# Antibody Fv design against an Atribacterota GIY-YIG domain-containing protein

Target sequence: MSTYLLFLKLPKITNIPVGKLGQFSFPAGQYIYVGRAKKNLETRLERHQRKNKTLHWHIDYLLHYAKLEKIITYDGNDECGLAKHLAFQPGITAPVSKFGSSDCSCGSHLFHLNGSHSSLGLPPGYTIFFNS

Starting Fv, with each chain numbered sequentially: VH: DVQLQESGPSLVKPSQTLSLTCSVTGDSISSGYWSWIRKFPGNRLEYMGYVSSSGSTFYNPSLKSRISITRDTSKNQYYLDLNSVTTEDTATYYCANEYGLYWGQGTLVTVSA VL: DIVLTQSPATLSVTPGNSVSLSCRASQSIETNLHWYQQKSHESPRLLIKYASTSVSGIPSRFRGRGRGTRFRLSINSVETEDFGMYFCQQASGSTVTFGGGTKLEIK

Modelled complex:
């Protein structure tokens, strides 16, 4: 069981239909998505890097428009803990309630960074899987 | 409303294992990051490591061969084991959530023959 | 590791006066710097998170600023309960590190 962060860039404000959640207006800028992989972490992360795929998860809809710039991983299932950690940081918002969080009581697993000056605190002990 | 309290021996002999317990009330250790931090004589603070909500750990590299942080979610407690102690491990030991958002009261552990 | 250097080591002040404490990082940590106060026989208490963000329940006389490598904690009109140790902390490197502290004492 592994937890990962996807770092995305959305170049302009975009209206995106997100599966059953509905249609939302996504501001331009940087996004962070918290996900987990029960098994086959590398296969899951390689799938997130592909453009041509069947849309299954909420993040797939955003990845159609946004550029995936970085992936980091942690051992273990810390999905909700990481989401809570990110949610408390200044300059970070959660534009879509319950995004990617259907399996837990977290409010959202997708975060938007306001402005280019936002800093991000991350728990130590991660591995960089991909960095473009 | 979150409270953390350290417990364990105040005196440990060199070469033994220092073992401490942190008891948590007001929040569940099944969520978040739960840390050990120590303060040496002379007011130097050292981050020792954490155990996460999943039981995954991170250890300060300077301690990696000697430290173990574990938990018992049914008791809402987490633990520090520091092996092969020397007098240089004499410090006040704190448990803390996250990286120091809330701290326990601290417990002085003296390593002496 | 990222080294945090605090200065001065000791700062003597008369209550009612204002002070500024310095923390310098060996490489950029953006705004990932936190300030703690520790009074004698007490646990550390978080004062400022992420360089400048106020913490609920902390008096407004405590203010933080900085970005990159240079950070300051200001205490306007120091009160007698403010004397003690002040530490900076960062968590953006390979591990969490603390500065060596500044002792704020009565002049």
């Amino acid at each position: 069981m592994s937890t990962y962060l996807l770092f995305l860039k959305l170049p302009k404000i975009t209206n995106i239909p997100v599966g059953k959640l509905g249609q939302f207006s996504f501001p331009a800028g940087q996004y962070i998505y918290v996900g987990r992989a029960k098994k086959n972490l590398e296969t899951r992360l390689e799938r997130h890097q592909r453009k041509n795929k069947t849309l299954h998860w909420h993040i797939d809809y955003l990845l159609h428009y946004a550029k995936l710039e970085k992936i980091i991983t942690y051992d273990g299932n810390d999905e909700c803990g990481l989401a809570k950690h990110l949610a408390f940081q200044p300059g970070i918002t959660a534009p879509v309630s319950k995004f990617g969080s259907s399996d837990c009581s977290c409010g959202s697993h997708l975060f938007h960074l306001n402005g280019s000056h936002s800093s991000l605190g991350l728990p130590p002990g991660y591995t960089i899987f991909f960095n473009s | 409303d979150v409270q953390l309290q350290e417990s364990g021996p105040s005196l440990v002999k060199p070469s033994q294992t220092l073992s401490l317990t942190c008891s948590v009330t007001g929040d569940s250790i099944s969520s978040g990051y739960w840390s050990w931090i120590r303060k040496f004589p002379g007011n130097r603070l050292e981050y020792m490591g954490y155990v996460s909500s999943s039981g995954s750990t991170f250890y300060n590299p300077s301690l990696k061969s000697r430290i173990s942080i574990t938990r018992d979610t049914s008791k809402n407690q987490y633990y520090l084991d520091l092996n092969s102690v020397t007098t240089e491990d004499t410090a006040t030991y704190y448990c803390a959530n996250e990286y120091g958002l809330y701290w326990g009261q601290g417990t002085l552990v003296t390593v002496s023959a | 590791d990222i080294v945090l250097t605090q200065s001065p080591a000791t700062l003597s002040v008369t209550p009612g006066n204002s002070v500024s404490l310095s923390c310098r990082a060996s490489q950029s940590i953006e705004t990932n710097l936190h300030w703690y106060q520790q009074k004698s026989h007490e646990s550390p208490r978080l004062l400022i998170k992420y360089a400048s963000t106020s913490v609920s329940g902390i008096p407004s006389r405590f203010r933080g600023r900085g970005r990159g490598t240079r950070f300051r904690l200001s205490i306007n009109s120091v009160e007698t309960e403010d004397f003690g140790m002040y530490f900076c902390q960062q968590a953006s490197g390979s591990t969490v590190t603390f500065g060596g502290g500044t002792k704020l004492e009565i002049k």

All structures and binding effects described here were predicted computationally, not measured.

## Trial 1: light S94R

Light S94R scored above the starting design and became the parent. In CDR-L3, Ser94 had only grazed the target's Pro124. With arginine, the pose shifted and light residues 93 and 94 formed backbone hydrogen bonds with the target's Gly125 and Tyr126, respectively. The benefit may therefore have come from loop placement more than from charge.

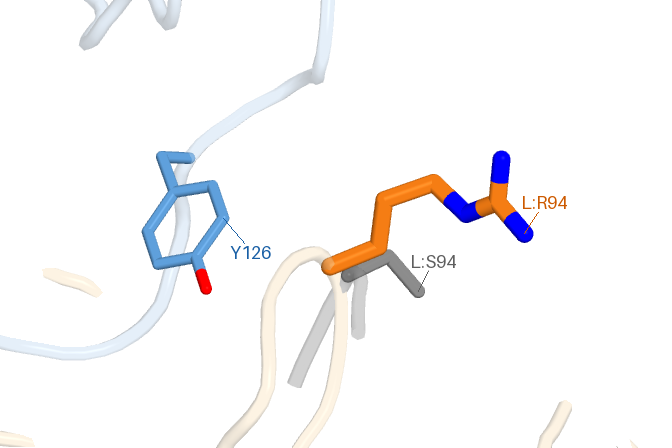
Light S94R near the target's Tyr126, with the old binder overlaid on the new pose, the old side chain gray, the new one orange and target residues blue. Dashes in these pictures mark polar contacts in a single prediction; a bond that most other predictions lack is treated as absent in the text.

## Trial 2: heavy Y99S

The calculation favored heavy Y99S, which was carried forward. Tyr99 in CDR-H3 had packed against and hydrogen-bonded to the target's His85, whereas serine made no stable contact. These losses do not explain the improvement.

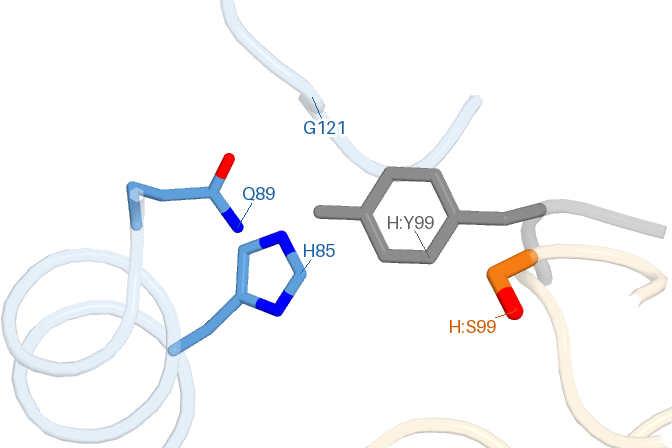
Heavy Y99S with the target's His85, Gln89 and Gly121.

## Trial 3: heavy E98L + light N32F

Predicted affinity was higher with heavy E98L + light N32F, and both were kept. In CDR-H3, Glu98 had rested on the target's Pro124, while leucine packed on His85 and Pro123 in a shifted pose. In CDR-L1, Asn32 had lacked a steady contact, but phenylalanine lay against the target's Ser119, Leu120 and Gly121. Both nonpolar side chains plausibly buried more surface, though their contributions were not separated.

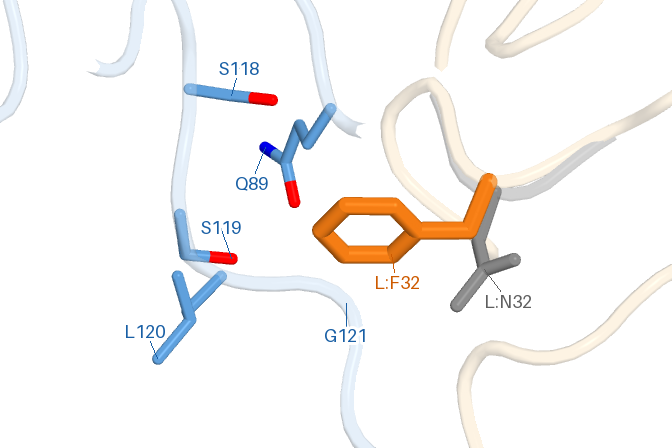
Light N32F beside the target's Ser119, Leu120 and Gly121, with the old binder overlaid on the new pose.

## Trial 4: heavy L98Y

Heavy L98Y was predicted to be tolerated, with no clear gain, so the parent stayed. The ring retained leucine's packing on the target's His85 and Pro123 and also reached Pro124. Meanwhile, light Leu46 lost contact with the target's Phe88. Either large side chain appeared to suit position 98.

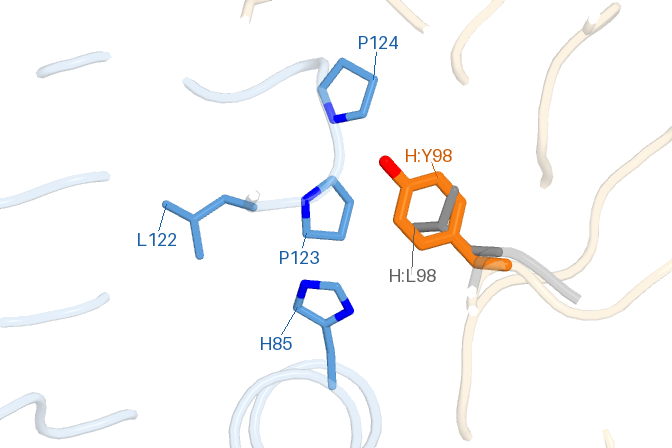
Heavy L98Y with the target's His85, Pro123 and Pro124.

## Trial 5: heavy Y50R

Heavy Y50R scored far below the parent and was dropped. Tyr50 in CDR-H2 had packed on the target's Pro123 and Pro124 and hydrogen-bonded to the Pro124 backbone. Arginine kept the bond but lost the packing, and heavy Leu98 also came away from the target's His85 and Pro123. Aromatic rings sit well against prolines, which probably mattered more than the bond alone.

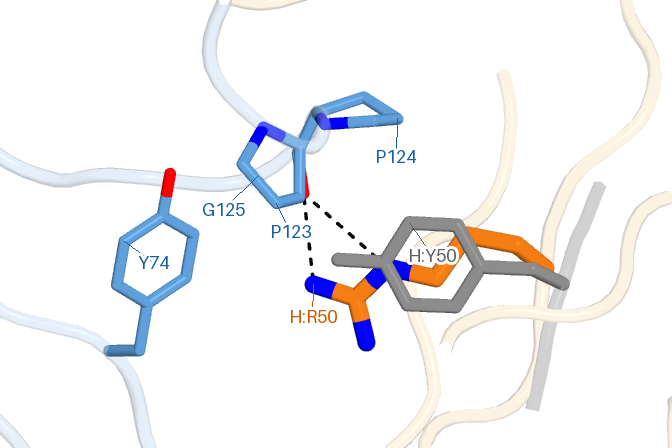
Heavy Y50R near the target's Pro123 and Pro124.

## Trial 6: light I29V + light G93E

The calculation disfavored light I29V + light G93E, and neither was kept. Position 29 in CDR-L1 made no stable target contact with either side chain. In CDR-L3, Gly93 had brushed the target's Pro124, and glutamate only skimmed Leu122, Pro124 and Tyr126. An unpaired carboxylate or altered CDR-L1 packing could have been responsible.

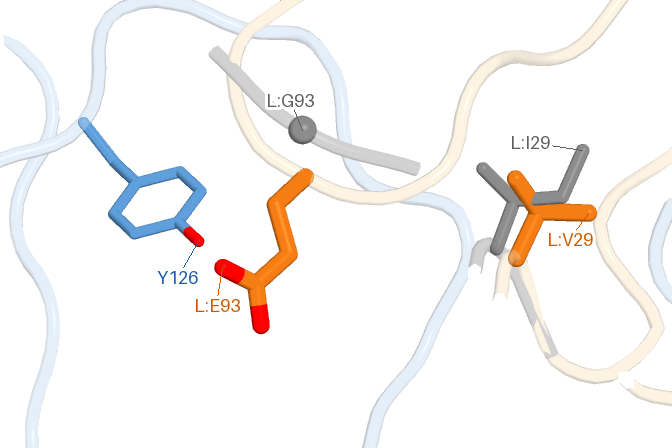
Light I29V + light G93E with the target's Tyr126.

## Trial 7: heavy L101E + light G93E

Predicted affinity was lower with heavy L101E + light G93E, leaving the parent in place. Glu101 in CDR-H3 still packed on the target's Phe88, as leucine had, but placed a charge against a nonpolar ring. Light Glu93 again found no hydrogen-bond partner on the target, only glancing off Pro124 and Tyr126.

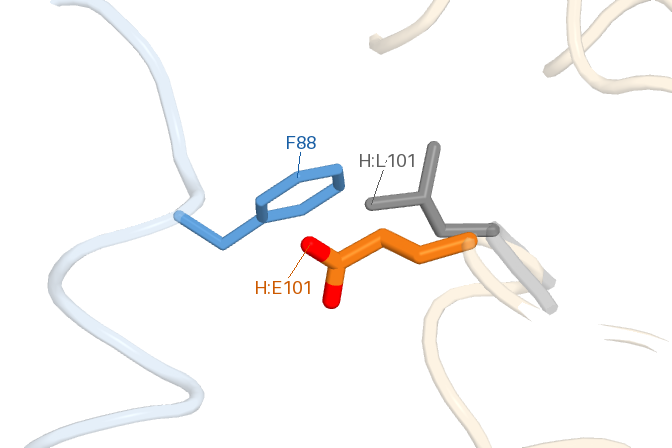
Heavy L101E next to the target's Phe88.

## Trial 8: heavy L101E

On its own, heavy L101E was predicted to be damaging and was discarded. The pose shifted, and position 101 lost its packing on the target's Phe88. Heavy Ser31 and Ser53 also lost hydrogen bonds to the target's Lys84 and Asp78, respectively, although heavy Tyr33 gained one to Asp78. Together with trial 7, this suggested that Phe88 prefers a hydrophobic partner here.

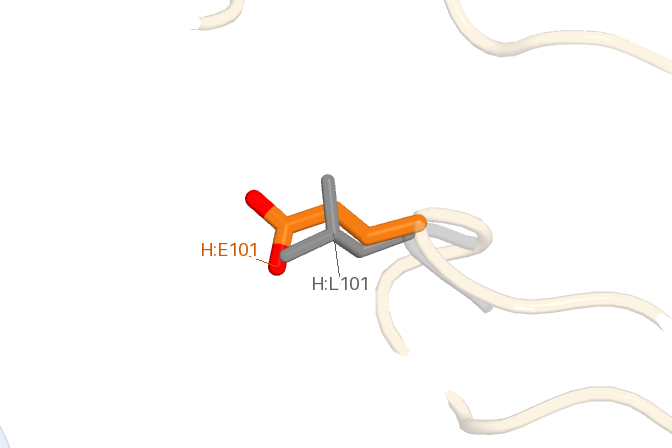
Heavy L101E, with the old binder overlaid on the new pose and no target residue close enough to draw.

## Trial 9: heavy F58Y

Heavy F58Y scored level with the parent and was not adopted. Both rings packed on the target's Pro124 from CDR-H2, and the added hydroxyl made no new contact.

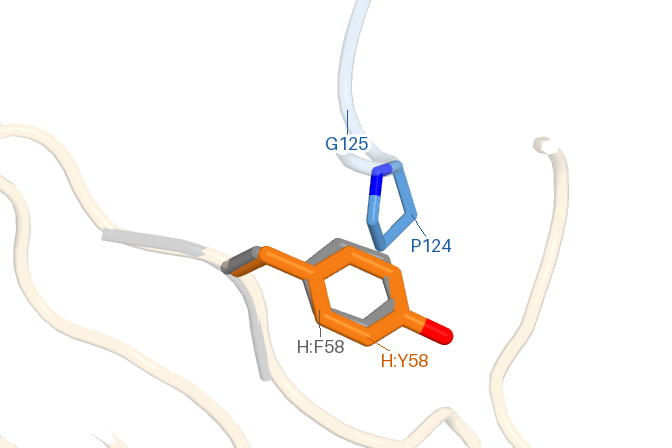
Heavy F58Y with the target's Pro124 and Gly125.

## Trial 10: light T53I

Light T53I scored below the parent and was set aside. Threonine and isoleucine both packed on the target's Pro90 from CDR-L2, so the contacts did not account for the decline.

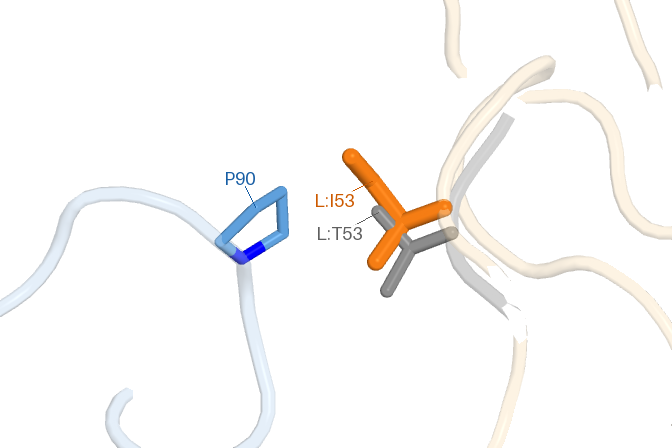
Light T53I beside the target's Pro90.

## Trial 11: heavy S52E + heavy S99R + light Y50I + light R94Y

Heavy S52E + heavy S99R + light Y50I + light R94Y was strongly disfavored by the calculation, and the parent was retained. In CDR-H2, Ser52 had hydrogen-bonded to the target's Asp78, whereas glutamate put a like charge beside it. Heavy Ser99, by then resting on the target's Phe88, gave way to an arginine that also reached His85.

In CDR-L2, Tyr50 had covered the target's Phe88, Gln89 and Pro90, but isoleucine held only Pro90. Light Tyr94 lacked arginine's hydrogen bond to the backbone of the target's Tyr126. Repulsion and lost contacts were both plausible causes, but no mutation was isolated.

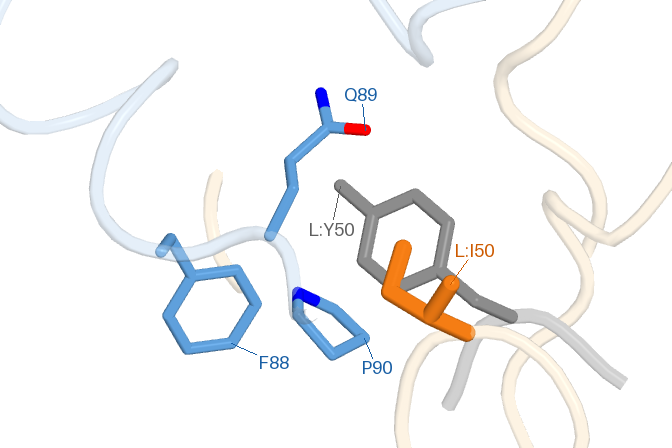
Light Y50I with the target's Phe88, Gln89 and Pro90.

## Trial 12: heavy S56Y

Predicted affinity was essentially unchanged by heavy S56Y, which was not kept. Ser56 in CDR-H2 had hydrogen-bonded to the backbone of the target's Asp75. Tyrosine instead packed on Tyr74, Gly76, Asn77 and Asp78. As the pose shifted, heavy Tyr33 gained hydrogen bonds while heavy Ser31 and Ser53 lost theirs, so the changes may have cancelled out.

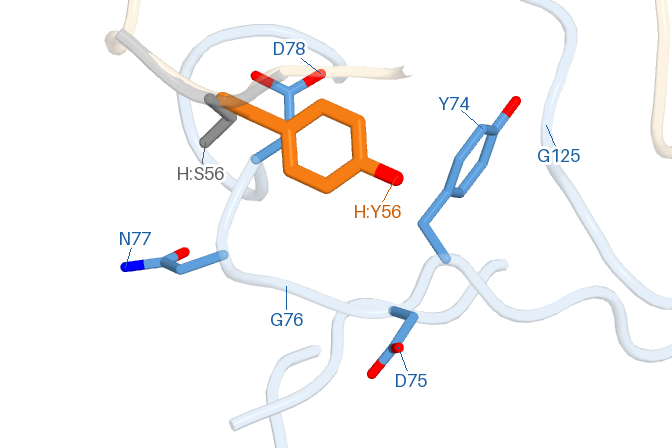
Heavy S56Y along the target's Tyr74 to Asp78, with the old binder overlaid on the new pose.

## Trial 13: heavy S53G + heavy L98Y + light T31V + light G93E

Heavy S53G + heavy L98Y + light T31V + light G93E was predicted to be advantageous and became the parent. In CDR-H2, Gly53 gave up serine's hydrogen bond to the target's Asp78. Heavy Tyr98 again extended leucine's packing to the target's Pro124. Light position 31 in CDR-L1 made no steady contact before or after, but neighboring Glu30 gained a hydrogen bond to the target's Ser118.

Where light Gly93 had hardly touched the target, glutamate now hydrogen-bonded to the backbone of Leu120, Gly121 and Leu122, and to Tyr126, while packing into that loop. This network, absent in trials 6 and 7, suggested that Glu93 depended on its context. It could not be given sole credit for the gain.

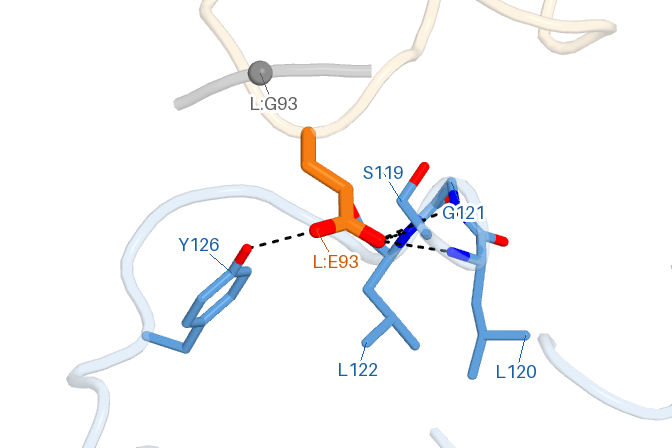
Light G93E with the target's Leu120, Gly121, Leu122 and Tyr126.

## Trial 14: heavy Y98A + light E93L

With heavy Y98A + light E93L, predicted affinity was much lower, and the parent stood. Alanine lost tyrosine's packing on the target's His85, Pro123 and Pro124. Leucine, whose side chain cannot hydrogen-bond, lost glutamate's network and merely brushed Pro124. Either loss could have driven the decline.

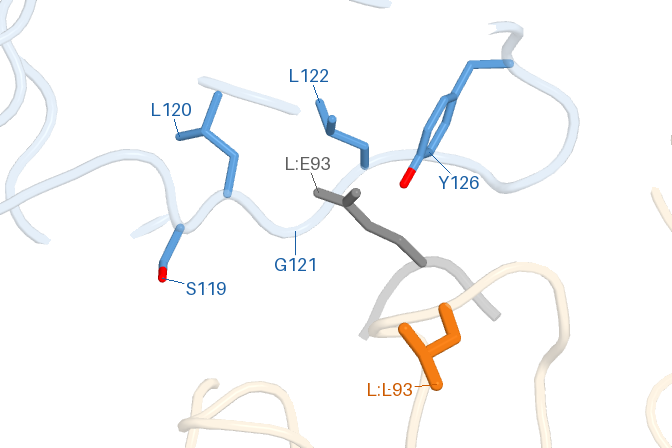
Light E93L near the target's Leu120, Gly121, Leu122 and Tyr126.

## Final design and target preferences

The best design came from trial 13 and scored far above the start, with a confidently predicted interface. It carried heavy S53G + E98Y + Y99S and light T31V + N32F + G93E + S94R.

Final sequence: VH: DVQLQESGPSLVKPSQTLSLTCSVTGDSISSGYWSWIRKFPGNRLEYMGYVSGSGSTFYNPSLKSRISITRDTSKNQYYLDLNSVTTEDTATYYCANYSGLYWGQGTLVTVSA VL: DIVLTQSPATLSVTPGNSVSLSCRASQSIEVFLHWYQQKSHESPRLLIKYASTSVSGIPSRFRGRGRGTRFRLSINSVETEDFGMYFCQQASERTVTFGGGTKLEIK

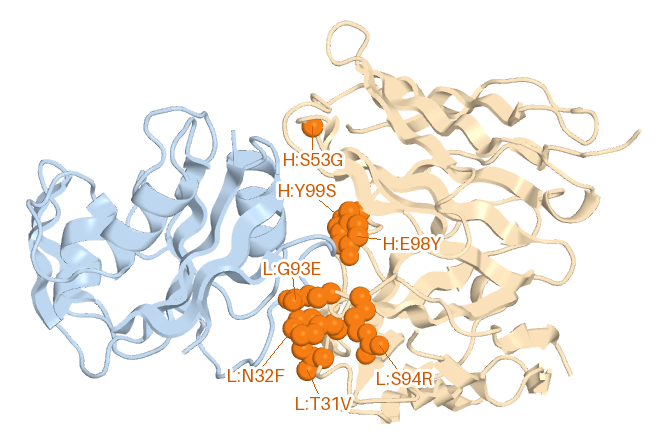
The final complex, with the target pale blue, the binder pale orange and side chains that differ from the start as orange spheres.

The predictions favored large aromatic or hydrophobic side chains around the target's Pro123 and Pro124: tyrosine at heavy 50, phenylalanine or tyrosine at heavy 58, and leucine or tyrosine at heavy 98. The target's Phe88 was covered by heavy Leu101 and light Leu46, Lys49 and Tyr50, and its Ser119 to Gly121 stretch by light Phe32. Serine was preferred to tyrosine at heavy 99, and threonine to isoleucine at light 53. Light Arg94 was favored when introduced, although it made no steady contact in the final model.

Polar contacts completed the favored interface. Heavy Ser52 and Ser54 hydrogen-bonded to the target's Asp78, and heavy Asp27 and Ser31 engaged its Lys84. Glutamate at light 93 appeared in a favored design only when it bonded into the target's Leu120 to Tyr126 loop.

The calculations argued against arginine at heavy 50 and glutamate at heavy 101. Less certainly, since these came in combinations, they also disfavored an acidic residue beside the target's Asp78, smaller side chains at heavy 98 or light 50, and leucine at light 93.